Side-chain changes in a nanobody modelled against a winged helix-turn-helix protein

The target was a winged helix-turn-helix domain-containing protein from Parabacteroides, possibly one domain of a longer chain. The site took in its N-terminal helix and nearby strands and loops. All structures and effects on binding described here were inferred by computation, and none was measured.

Target sequence: MIQTEEKLEILKQLEKQSNDPDIHIFSPHLLFEKSTKTLKYNGETIKLTRQQQQLLVAFCNAPENTCSINDLCNLVWKGCTVEENTIQQAISRLNITLKPLGLYIQYEFKDSYKLMFIEN

Starting nanobody: QVQLVESGGGVVQPGRSLRLSCAASGSISDFLIMGWYRQAPGKQRELVASIANINGSTNYADSVKGRFTISRDNSKNTMYLQMNSLKPEDTAVYYCYAMRQIGPYISVENVDLYWGQGTQVTVSS

This is the structural model for those sequences.
């Protein structure tokens, strides 16, 4: 039996078991549960503020993990007009928590941000 | 390299229980997925149960649902298969397996797959 075929079979098992639309898996060590807004690293819950939880939900639900500034205003600041600097500071604070875990949110062209996974 | 060692197999009467163990030589908290396959004489190998380590989700073959339970104990680096209400058709060699990520993305090229040596389970009157 070819080991490549065995790996593919087991990767399909993993994908099927992990393809819960509520669960976003970044690595074997890091996942985010959207309904509870819970980030877990090695099974331990990482403390997040409510705003940080809302930011992660927005990015995990967004195509290519990319949110425009307008999307963030609507989803996290409840449609209230906020200055871009307010959004930038909130993201900067979240990145302090995320970077040790291998994640960060990066500014992109066209006034958007993207949640990135840093190589292990 | 990770080594997996099965134990707990044996000969039992129908309706009885067995508990299989799969001990890993390293930390099982690093694996993506672990589980059990079985192979009866003259048959193709089949999945019995699997557990995704990060979220704890499980999968079972239809033939064992409600009778078998997969679990793990990270402190002992051991995975278990509790087999209740055993039937003669459960007779097989049971193999544990585990998959680890070894590269930056989860893909065939970036995972390692480990197998145990197998343990015989025989259910007979």
């Amino acid at each position: 039996m070819i080991q490549t075929e065995e790996k593919l079979e087991i990767l399909k098992q993993l994908e099927k078991q992990s393809n819960d639309p509520d669960i976003h898996i970044f690595s074997p060590h890091l996942l985010f549960e959207k309904s509870t807004k819970t980030l877990k690293y090695n099974g331990e819950t990482i403390k997040l503020t409510r705003q940080q939880q809302q930011l992660l939900v927005a990015f995990c639900n967004a195509p290519e993990n990319t949110c425009s500034i307008n999307d963030l205003c609507n989803l996290v600041w409840k449609g209230c007009t906020v200055e871009e600097n307010t959004i930038q500071q909130a993201i900067s604070r979240l990145n302090i928590t995320l970077k040790p875990l291998g994640l960060y949110i990066q500014y992109e062209f066209k006034d958007s941000y993207k949640l990135m996974f840093i190589e292990n | 390299q990770v080594q997996l060692v099965e134990s707990g197999g044996g000969v039992v009467q129908p309706g009885r229980s067995l508990r299989l163990s799969c001990a890993a030589s390293g930390s099982i908290s690093d694996f993506l997925i672990m589980g059990w396959y079985r192979q009866a004489p003259g048959k193709q190998r089949e999945l019995v149960a699997s557990i995704a380590n990060i979220n704890g989700s499980t999968n079972y073959a239809d033939s064992v649902k409600g009778r078998f339970t997969i679990s793990r104990d990270n402190s002992k680096n051991t995975m278990y298969l509790q087999m209740n209400s055993l039937k003669p058709e459960d007779t097989a060699v049971y193999y544990c397996y585990a998959m680890r990520q070894i590269g930056p993305y989860i893909s065939v090229e970036n995972v390692d797959l480990y197998w145990g040596q197998g343990t015989q389970v025989t259910v007979s009157s």

Residues are numbered sequentially along each chain, without an antibody numbering scheme. The starting nanobody could not be placed reliably on the target. Each variant was built on the running best and compared with it.

(1) Ile51→Leu and Ser57→Gly, both in the binder's CDR2, were expected to make little difference. In this model Leu51 grazed target Gln17, and the backbone of Gly57 hydrogen-bonded to the same residue. These small contacts brought no overall gain, and the starting design remained the running best.

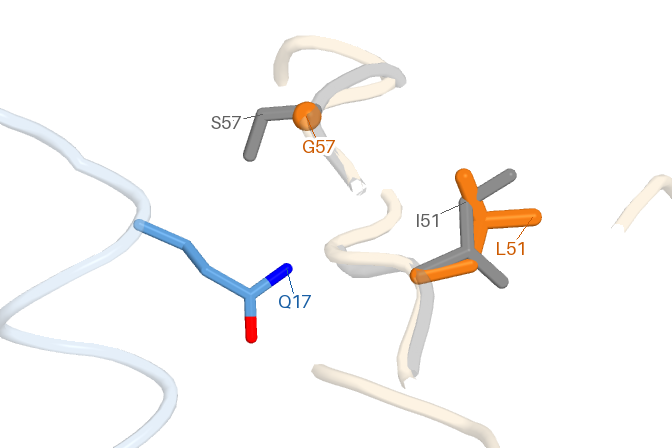
Ile51→Leu and Ser57→Gly near target Gln17, with the old binder laid onto the new pose, old side chains gray, new ones orange and target residues blue. Dashes in these pictures mark polar contacts in a single prediction; the discussion ignores those that don't recur across predictions.

(2) Ile54→Trp in CDR2, with Asp112→Trp and Leu113→His in CDR3, was expected to hurt binding. The variant added bulky rings to both loops, but its position on the target was as uncertain as before, so contacts could not explain the decline. All three changes were dropped.

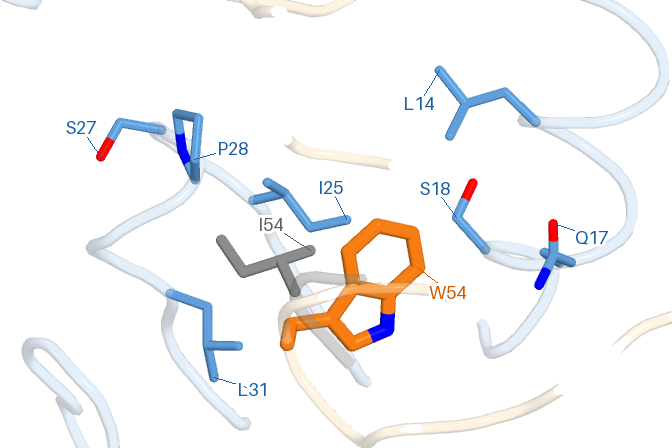
Ile54→Trp, shown with target Leu14, Ile25, Pro28 and Leu31.

(3) For Ser57→Arg alone, the predicted effect was negligible. A long, positively charged side chain in CDR2 still left the nanobody without a dependable placement, and serine stayed.

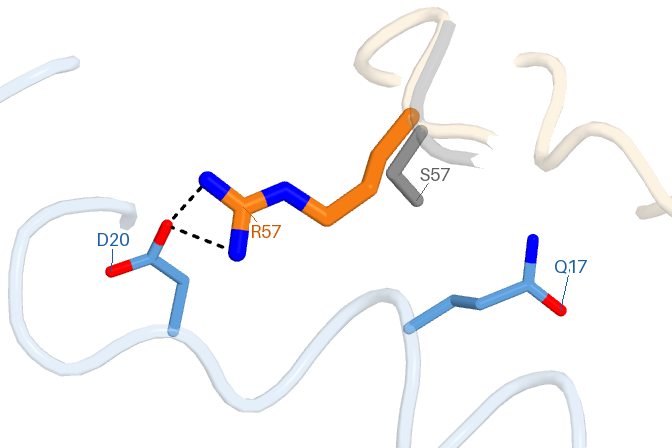
Ser57→Arg, shown with target Gln17 and Asp20.

(4) Ala52→Ile and Ile54→Val, both in CDR2, were expected to help greatly. The nanobody now had a well-defined position. Its Ile52 lay against target Leu14, Gln17 and Ile25. Val54 nestled among target Ile25, Pro28, His29, Leu30 and Leu31, with a backbone-to-backbone hydrogen bond to Pro28. Branched aliphatic side chains plausibly suited this largely hydrophobic patch by shielding it from water, although neither change could be credited alone. This became the running best.

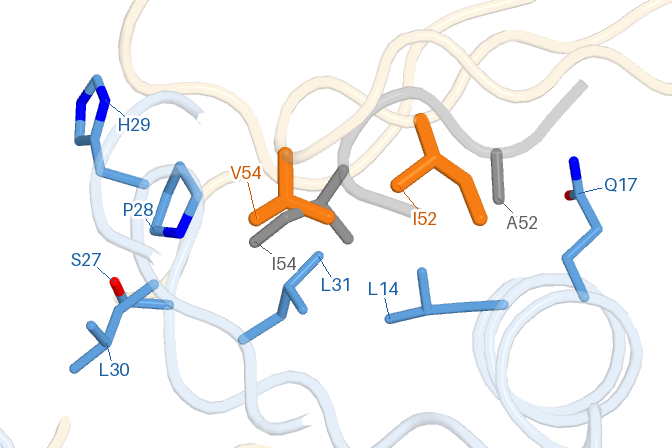
Ala52→Ile and Ile54→Val, shown with target Leu14, Gln17, Pro28, His29, Leu30 and Leu31.

(5) Asp30→Trp in CDR1 and Val111→Trp in CDR3 were expected to hurt badly. The binder's Asp30 had hydrogen-bonded to target His29, while Val111 had rested on target Lys7 and Leu11 and bonded to Lys7 through its backbone. With the tryptophans, the complex could no longer be modelled reliably. Either large ring may have crowded its site, and neither was kept.

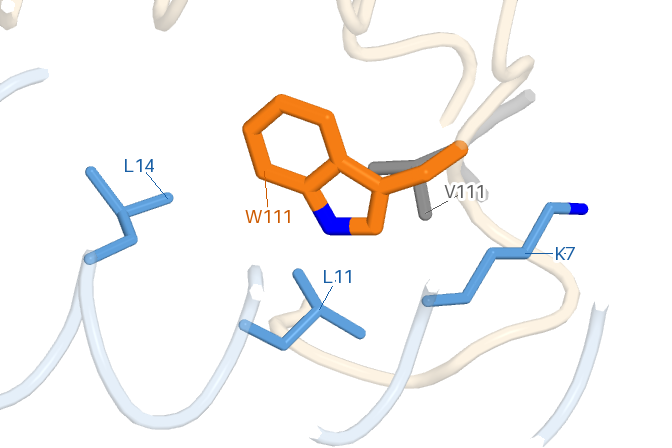
Val111→Trp, shown with target Lys7, Leu11 and Leu14.

(6) The CDR3 pair Tyr105→Ala and Leu113→Phe was expected to hurt. The binder's Tyr105 had only brushed target Lys114, and alanine made no lasting contact. Leu113 had covered target Glu6, Lys7 and Ile10, with a backbone hydrogen bond to Gln3. Phenylalanine kept Lys7 and Ile10 and reached Leu11, but gave up Glu6 and Gln3. Elsewhere, binder Tyr37 gained target Ile10, while the binder's Ser50, Met99 and Pro104 lost contacts. The ring may have shifted the nanobody along the helix, though losing the tyrosine could also have mattered. The pair was discarded.

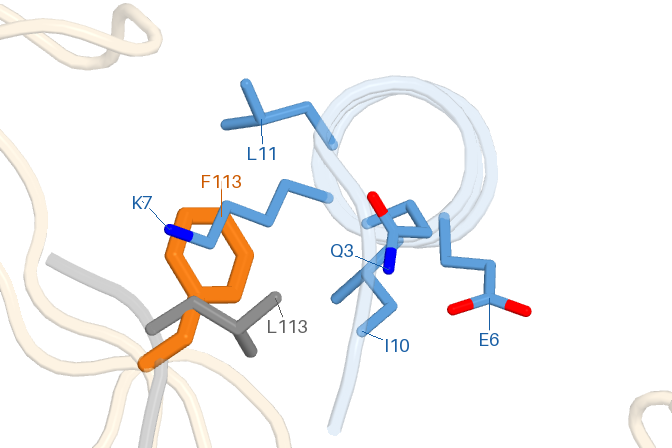
Leu113→Phe, shown with target Gln3, Glu6, Lys7, Ile10 and Leu11.

(7) Ile52→Val was expected to leave binding about the same. The shorter CDR2 side chain still met target Leu14 and Gln17 but no longer reached Ile25, while binder Tyr105 picked up target Glu64. Either branched residue seemed adequate, suggesting that reaching Ile25 from here was dispensable. The running best retained isoleucine.

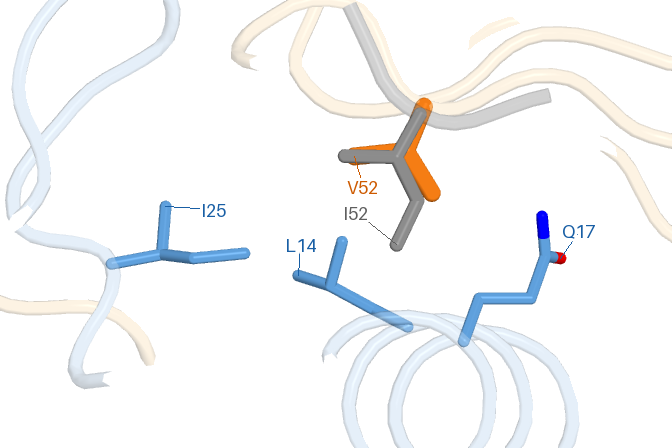
Ile52→Val, shown with target Leu14, Gln17 and Ile25.

(8) Together, Asn59→Ser in CDR2 and Gln101→Leu and Pro104→Ala in CDR3 were expected to help. Ser59 preserved asparagine's contact with target Gln17 and added a hydrogen bond to Gln13. Leu101, like glutamine, leaned on target Phe117, perhaps offering that ring a better nonpolar partner. Ala104 kept proline's contact with target Met116 and its backbone bond to Phe117. Binder Tyr105 gained target Glu64, while binder Ile33 and Ser50 let go of target Gln13. No single change could be credited, and all three entered the running best.

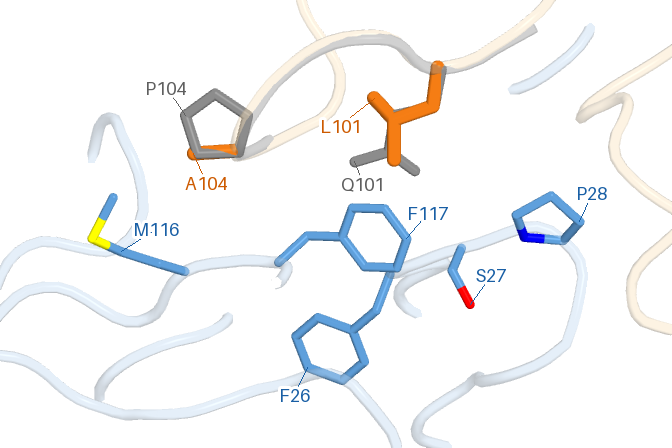
Gln101→Leu and Pro104→Ala, shown with target Phe26, Met116 and Phe117.

(9) A large loss in predicted binding followed Ile33→Val in CDR1, Ser50→Tyr in CDR2 and Ile106→Asn in CDR3. Both isoleucines had touched target Leu14, with Ile106 also reaching Ile25, and Ser50 had hydrogen-bonded to target Gln17. The variant had no trustworthy placement. Thinning the hydrophobic cover over Leu14, or forcing a ring into serine's space, could each have been responsible. The changes were set aside.

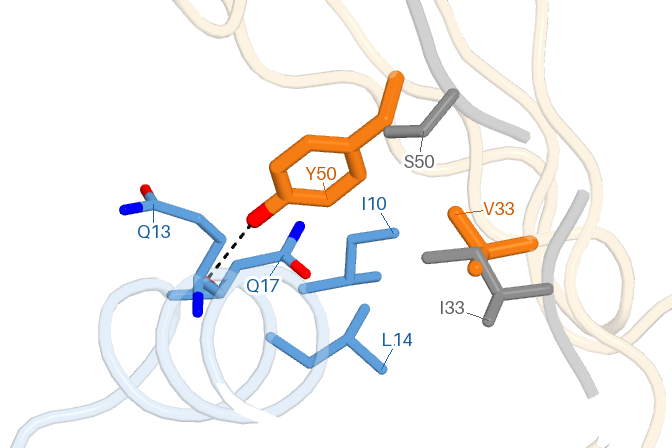
Ile33→Val and Ser50→Tyr, shown with target Ile10, Gln13, Leu14 and Gln17.

(10) Asp30→Glu in CDR1 was expected to neither help nor hurt appreciably. In the running best, aspartate now only skimmed target Pro28 and His29, and the longer glutamate hydrogen-bonded to His29. However, binder Ser29 lost its backbone bond to that histidine, and binder Tyr105 left target Glu64. The gain and losses may have cancelled, and aspartate stayed.

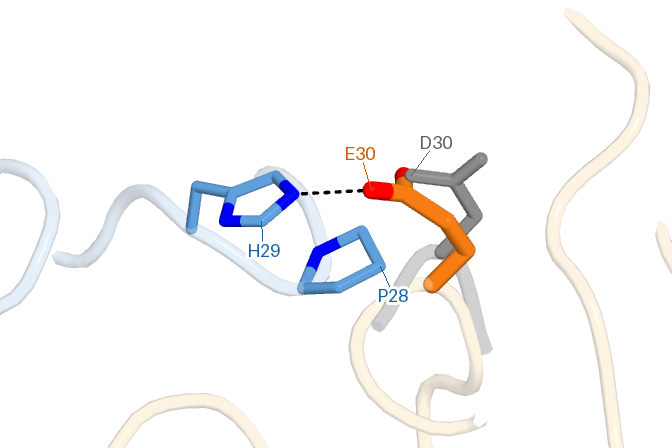
Asp30→Glu, shown with target Pro28 and His29.

(11) Ala104→Ile and Leu113→Ile, both in CDR3, were expected to hurt. Ile104 preserved the contact with target Met116 and the backbone bond to Phe117, and Ile113 met target Glu6, Lys7 and Ile10 as leucine had. The unchanged contacts did not explain the result. Isoleucine branches close to the backbone, which may have fitted either position less comfortably. Neither change was adopted.

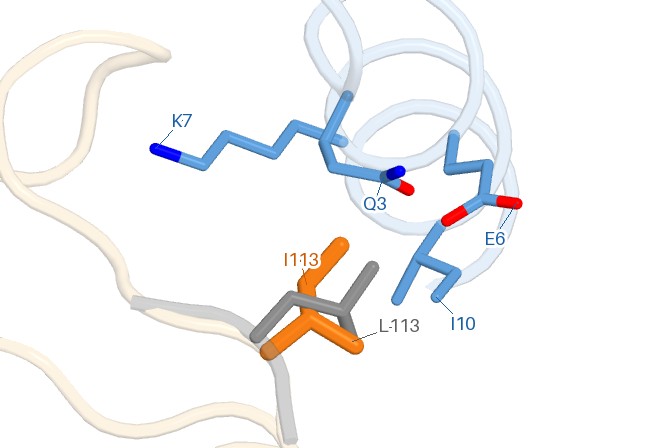
Leu113→Ile, shown with target Gln3, Glu6, Lys7 and Ile10.

(12) On its own, Gly103→Glu in CDR3 was expected to help. Glycine had made only glancing contact with target Phe117 and Glu119. Glutamate lay along target Met116 and hydrogen-bonded to the backbone of Phe117, while binder Ala104 lost its own bond there. Binder Leu32 also moved from target Ser27 and Pro28 to Leu14, and binder Ser50 and Ile52 gained contacts with target Gln17 and Ser18, respectively. Glutamate probably suited this strand because its methylene groups could cover methionine while its carboxylate accepted a hydrogen bond. The variant became the running best.

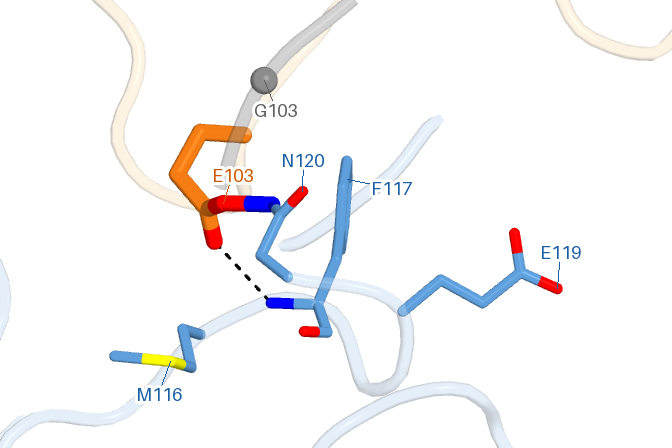
Gly103→Glu, shown with target Met116, Phe117, Glu119 and Asn120.

(13) Leu113→Glu, also a lone CDR3 change, was expected to hurt severely. Leucine had sat against target Glu6, Lys7 and Ile10, its backbone bonded to Gln3, but with glutamate the model no longer settled on a credible complex. A negative charge beside target Glu6 and the nonpolar Ile10 was probably costly, despite the nearby lysine. Leucine was retained.

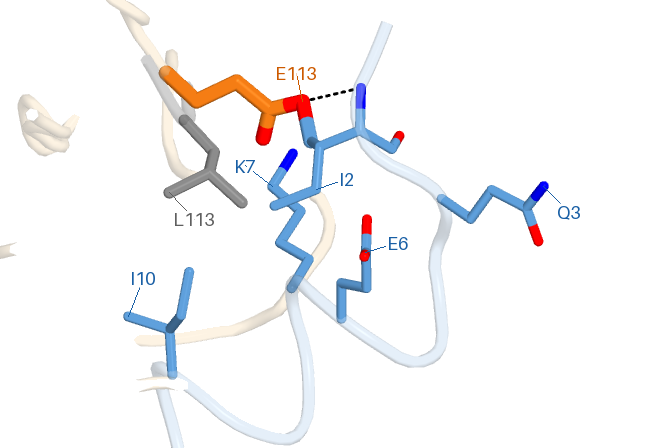
Leu113→Glu, shown with target Gln3, Glu6, Lys7 and Ile10.

(14) Ser29→Leu in CDR1, Val54→Pro in CDR2 and Leu101→Ser in CDR3 were expected to do great harm. Ser29 had bonded to target His29 through its backbone, Val54 had filled the patch around target Pro28, and Leu101 had covered target Phe117. Reliable placement was lost. Proline lacks an amide hydrogen and may have broken the backbone bond to Pro28, while serine offered Phe117 little nonpolar surface. The causes could not be separated, and none of the changes went forward.

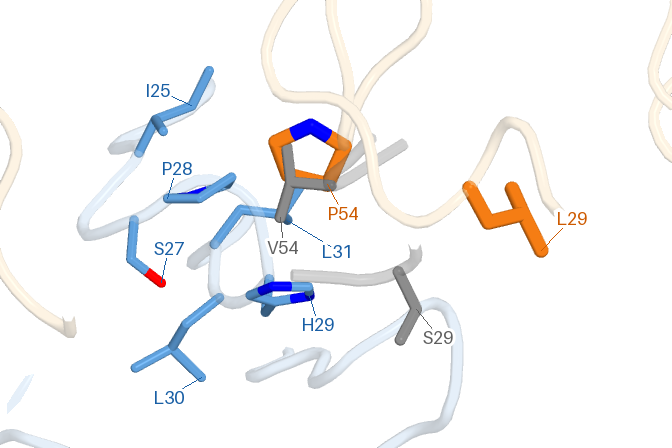
Ser29→Leu and Val54→Pro, shown with target Ile25, Pro28, His29, Leu30 and Leu31.

(15) The neighbouring CDR1 changes Ser29→Ala and Asp30→Tyr were expected to hurt a great deal. Ala29 kept the backbone bond to target His29, but Tyr30 lost aspartate's hydrogen bond to it and merely grazed Pro28. In CDR3, binder Glu103 lost target Met116 and Phe117, and Ala104 lost a backbone bond to target Asn65. Since glutamate had been tolerated at position 30, whereas both variants with an aromatic there fared poorly, the ring was the likelier cause, though it was never tested alone. The running best stood.

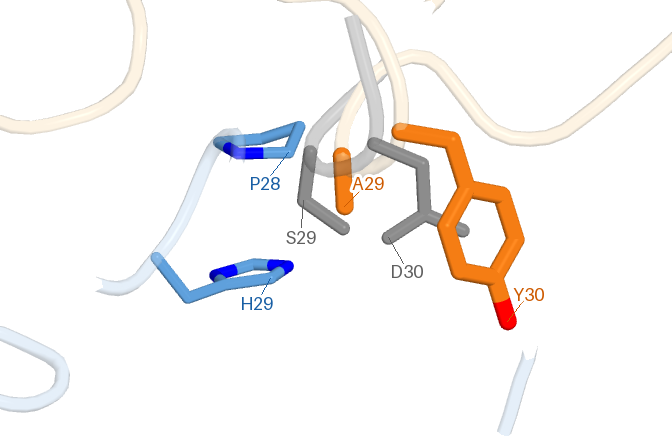
Ser29→Ala and Asp30→Tyr, shown with target Pro28 and His29.

(16) Ser59→Gly in CDR2 and Ile102→Leu in CDR3 were expected to help. Serine had hydrogen-bonded to target Gln13 and touched Gln17, whereas glycine bonded to Gln17 through its backbone. Leu102, like isoleucine, scarcely reached target Phe117. Binder Ile33 gained target Ile10, and framework Leu47 gained target Glu9. Binder Arg45 lost a contact with target Glu6 and a salt bridge to Glu9, and binder Ser50 lost a bond to target Gln17. Removing the serine side chain may have let the nanobody reseat against the helix, but neither change was isolated. Both were kept.

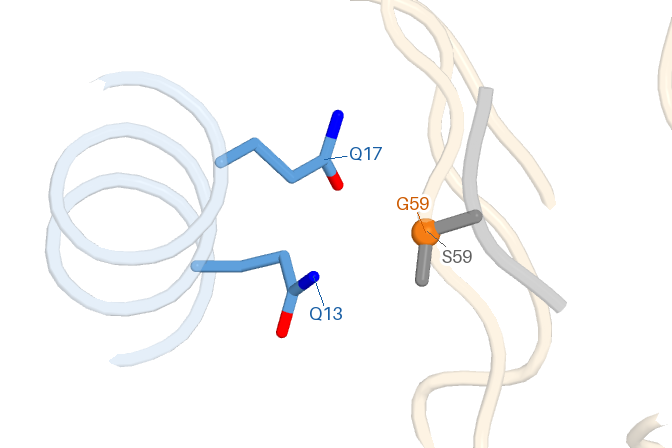
Ser59→Gly, shown with target Gln13 and Gln17.

Variant 16 was the best design overall, with a confidently modelled interface and far better predicted binding than the start. It carried Ala52→Ile, Ile54→Val, Asn59→Gly, Gln101→Leu, Ile102→Leu, Gly103→Glu and Pro104→Ala.

Final nanobody: QVQLVESGGGVVQPGRSLRLSCAASGSISDFLIMGWYRQAPGKQRELVASIINVNGSTGYADSVKGRFTISRDNSKNTMYLQMNSLKPEDTAVYYCYAMRLLEAYISVENVDLYWGQGTQVTVSS

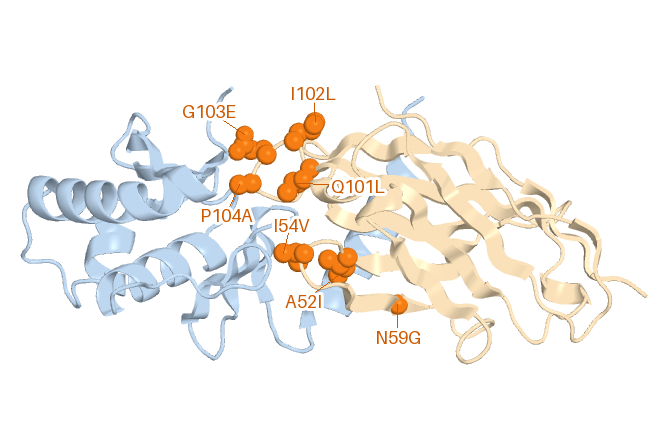
The whole final complex, with the target pale blue, the binder pale orange and side chains that differ from the start as orange spheres.

The predictions favored hydrophobic cover for the target's N-terminal helix. Binder Leu113, Val111 and Met99 lay over the stretch around target Lys7, while binder Leu32, Ile33, Ile52 and Ile106 surrounded target Leu14. Isoleucine or valine served at binder position 52, and Val54 occupied the patch from target Ile25 to Leu31. Near target Met116 and Phe117, the favored arrangement was a nonpolar Leu101, a hydrogen-bonding Glu103 and a small Ala104.

Polar contacts bordered these patches. The models favored an acidic residue at binder position 30 for target His29, and small residues at 57 and 59, whose backbones bonded to target Gln17. Framework Tyr37 and Arg45 engaged target Glu9 and Glu6, respectively, though neither was varied.

The clearest thing to avoid was a negative charge at binder position 113, where no variant replacing leucine did as well. On the weaker evidence of combined changes, the predictions also disfavored aromatic rings at binder positions 30, 50, 54 and 111, proline at 54, and small polar residues at 101 and 106.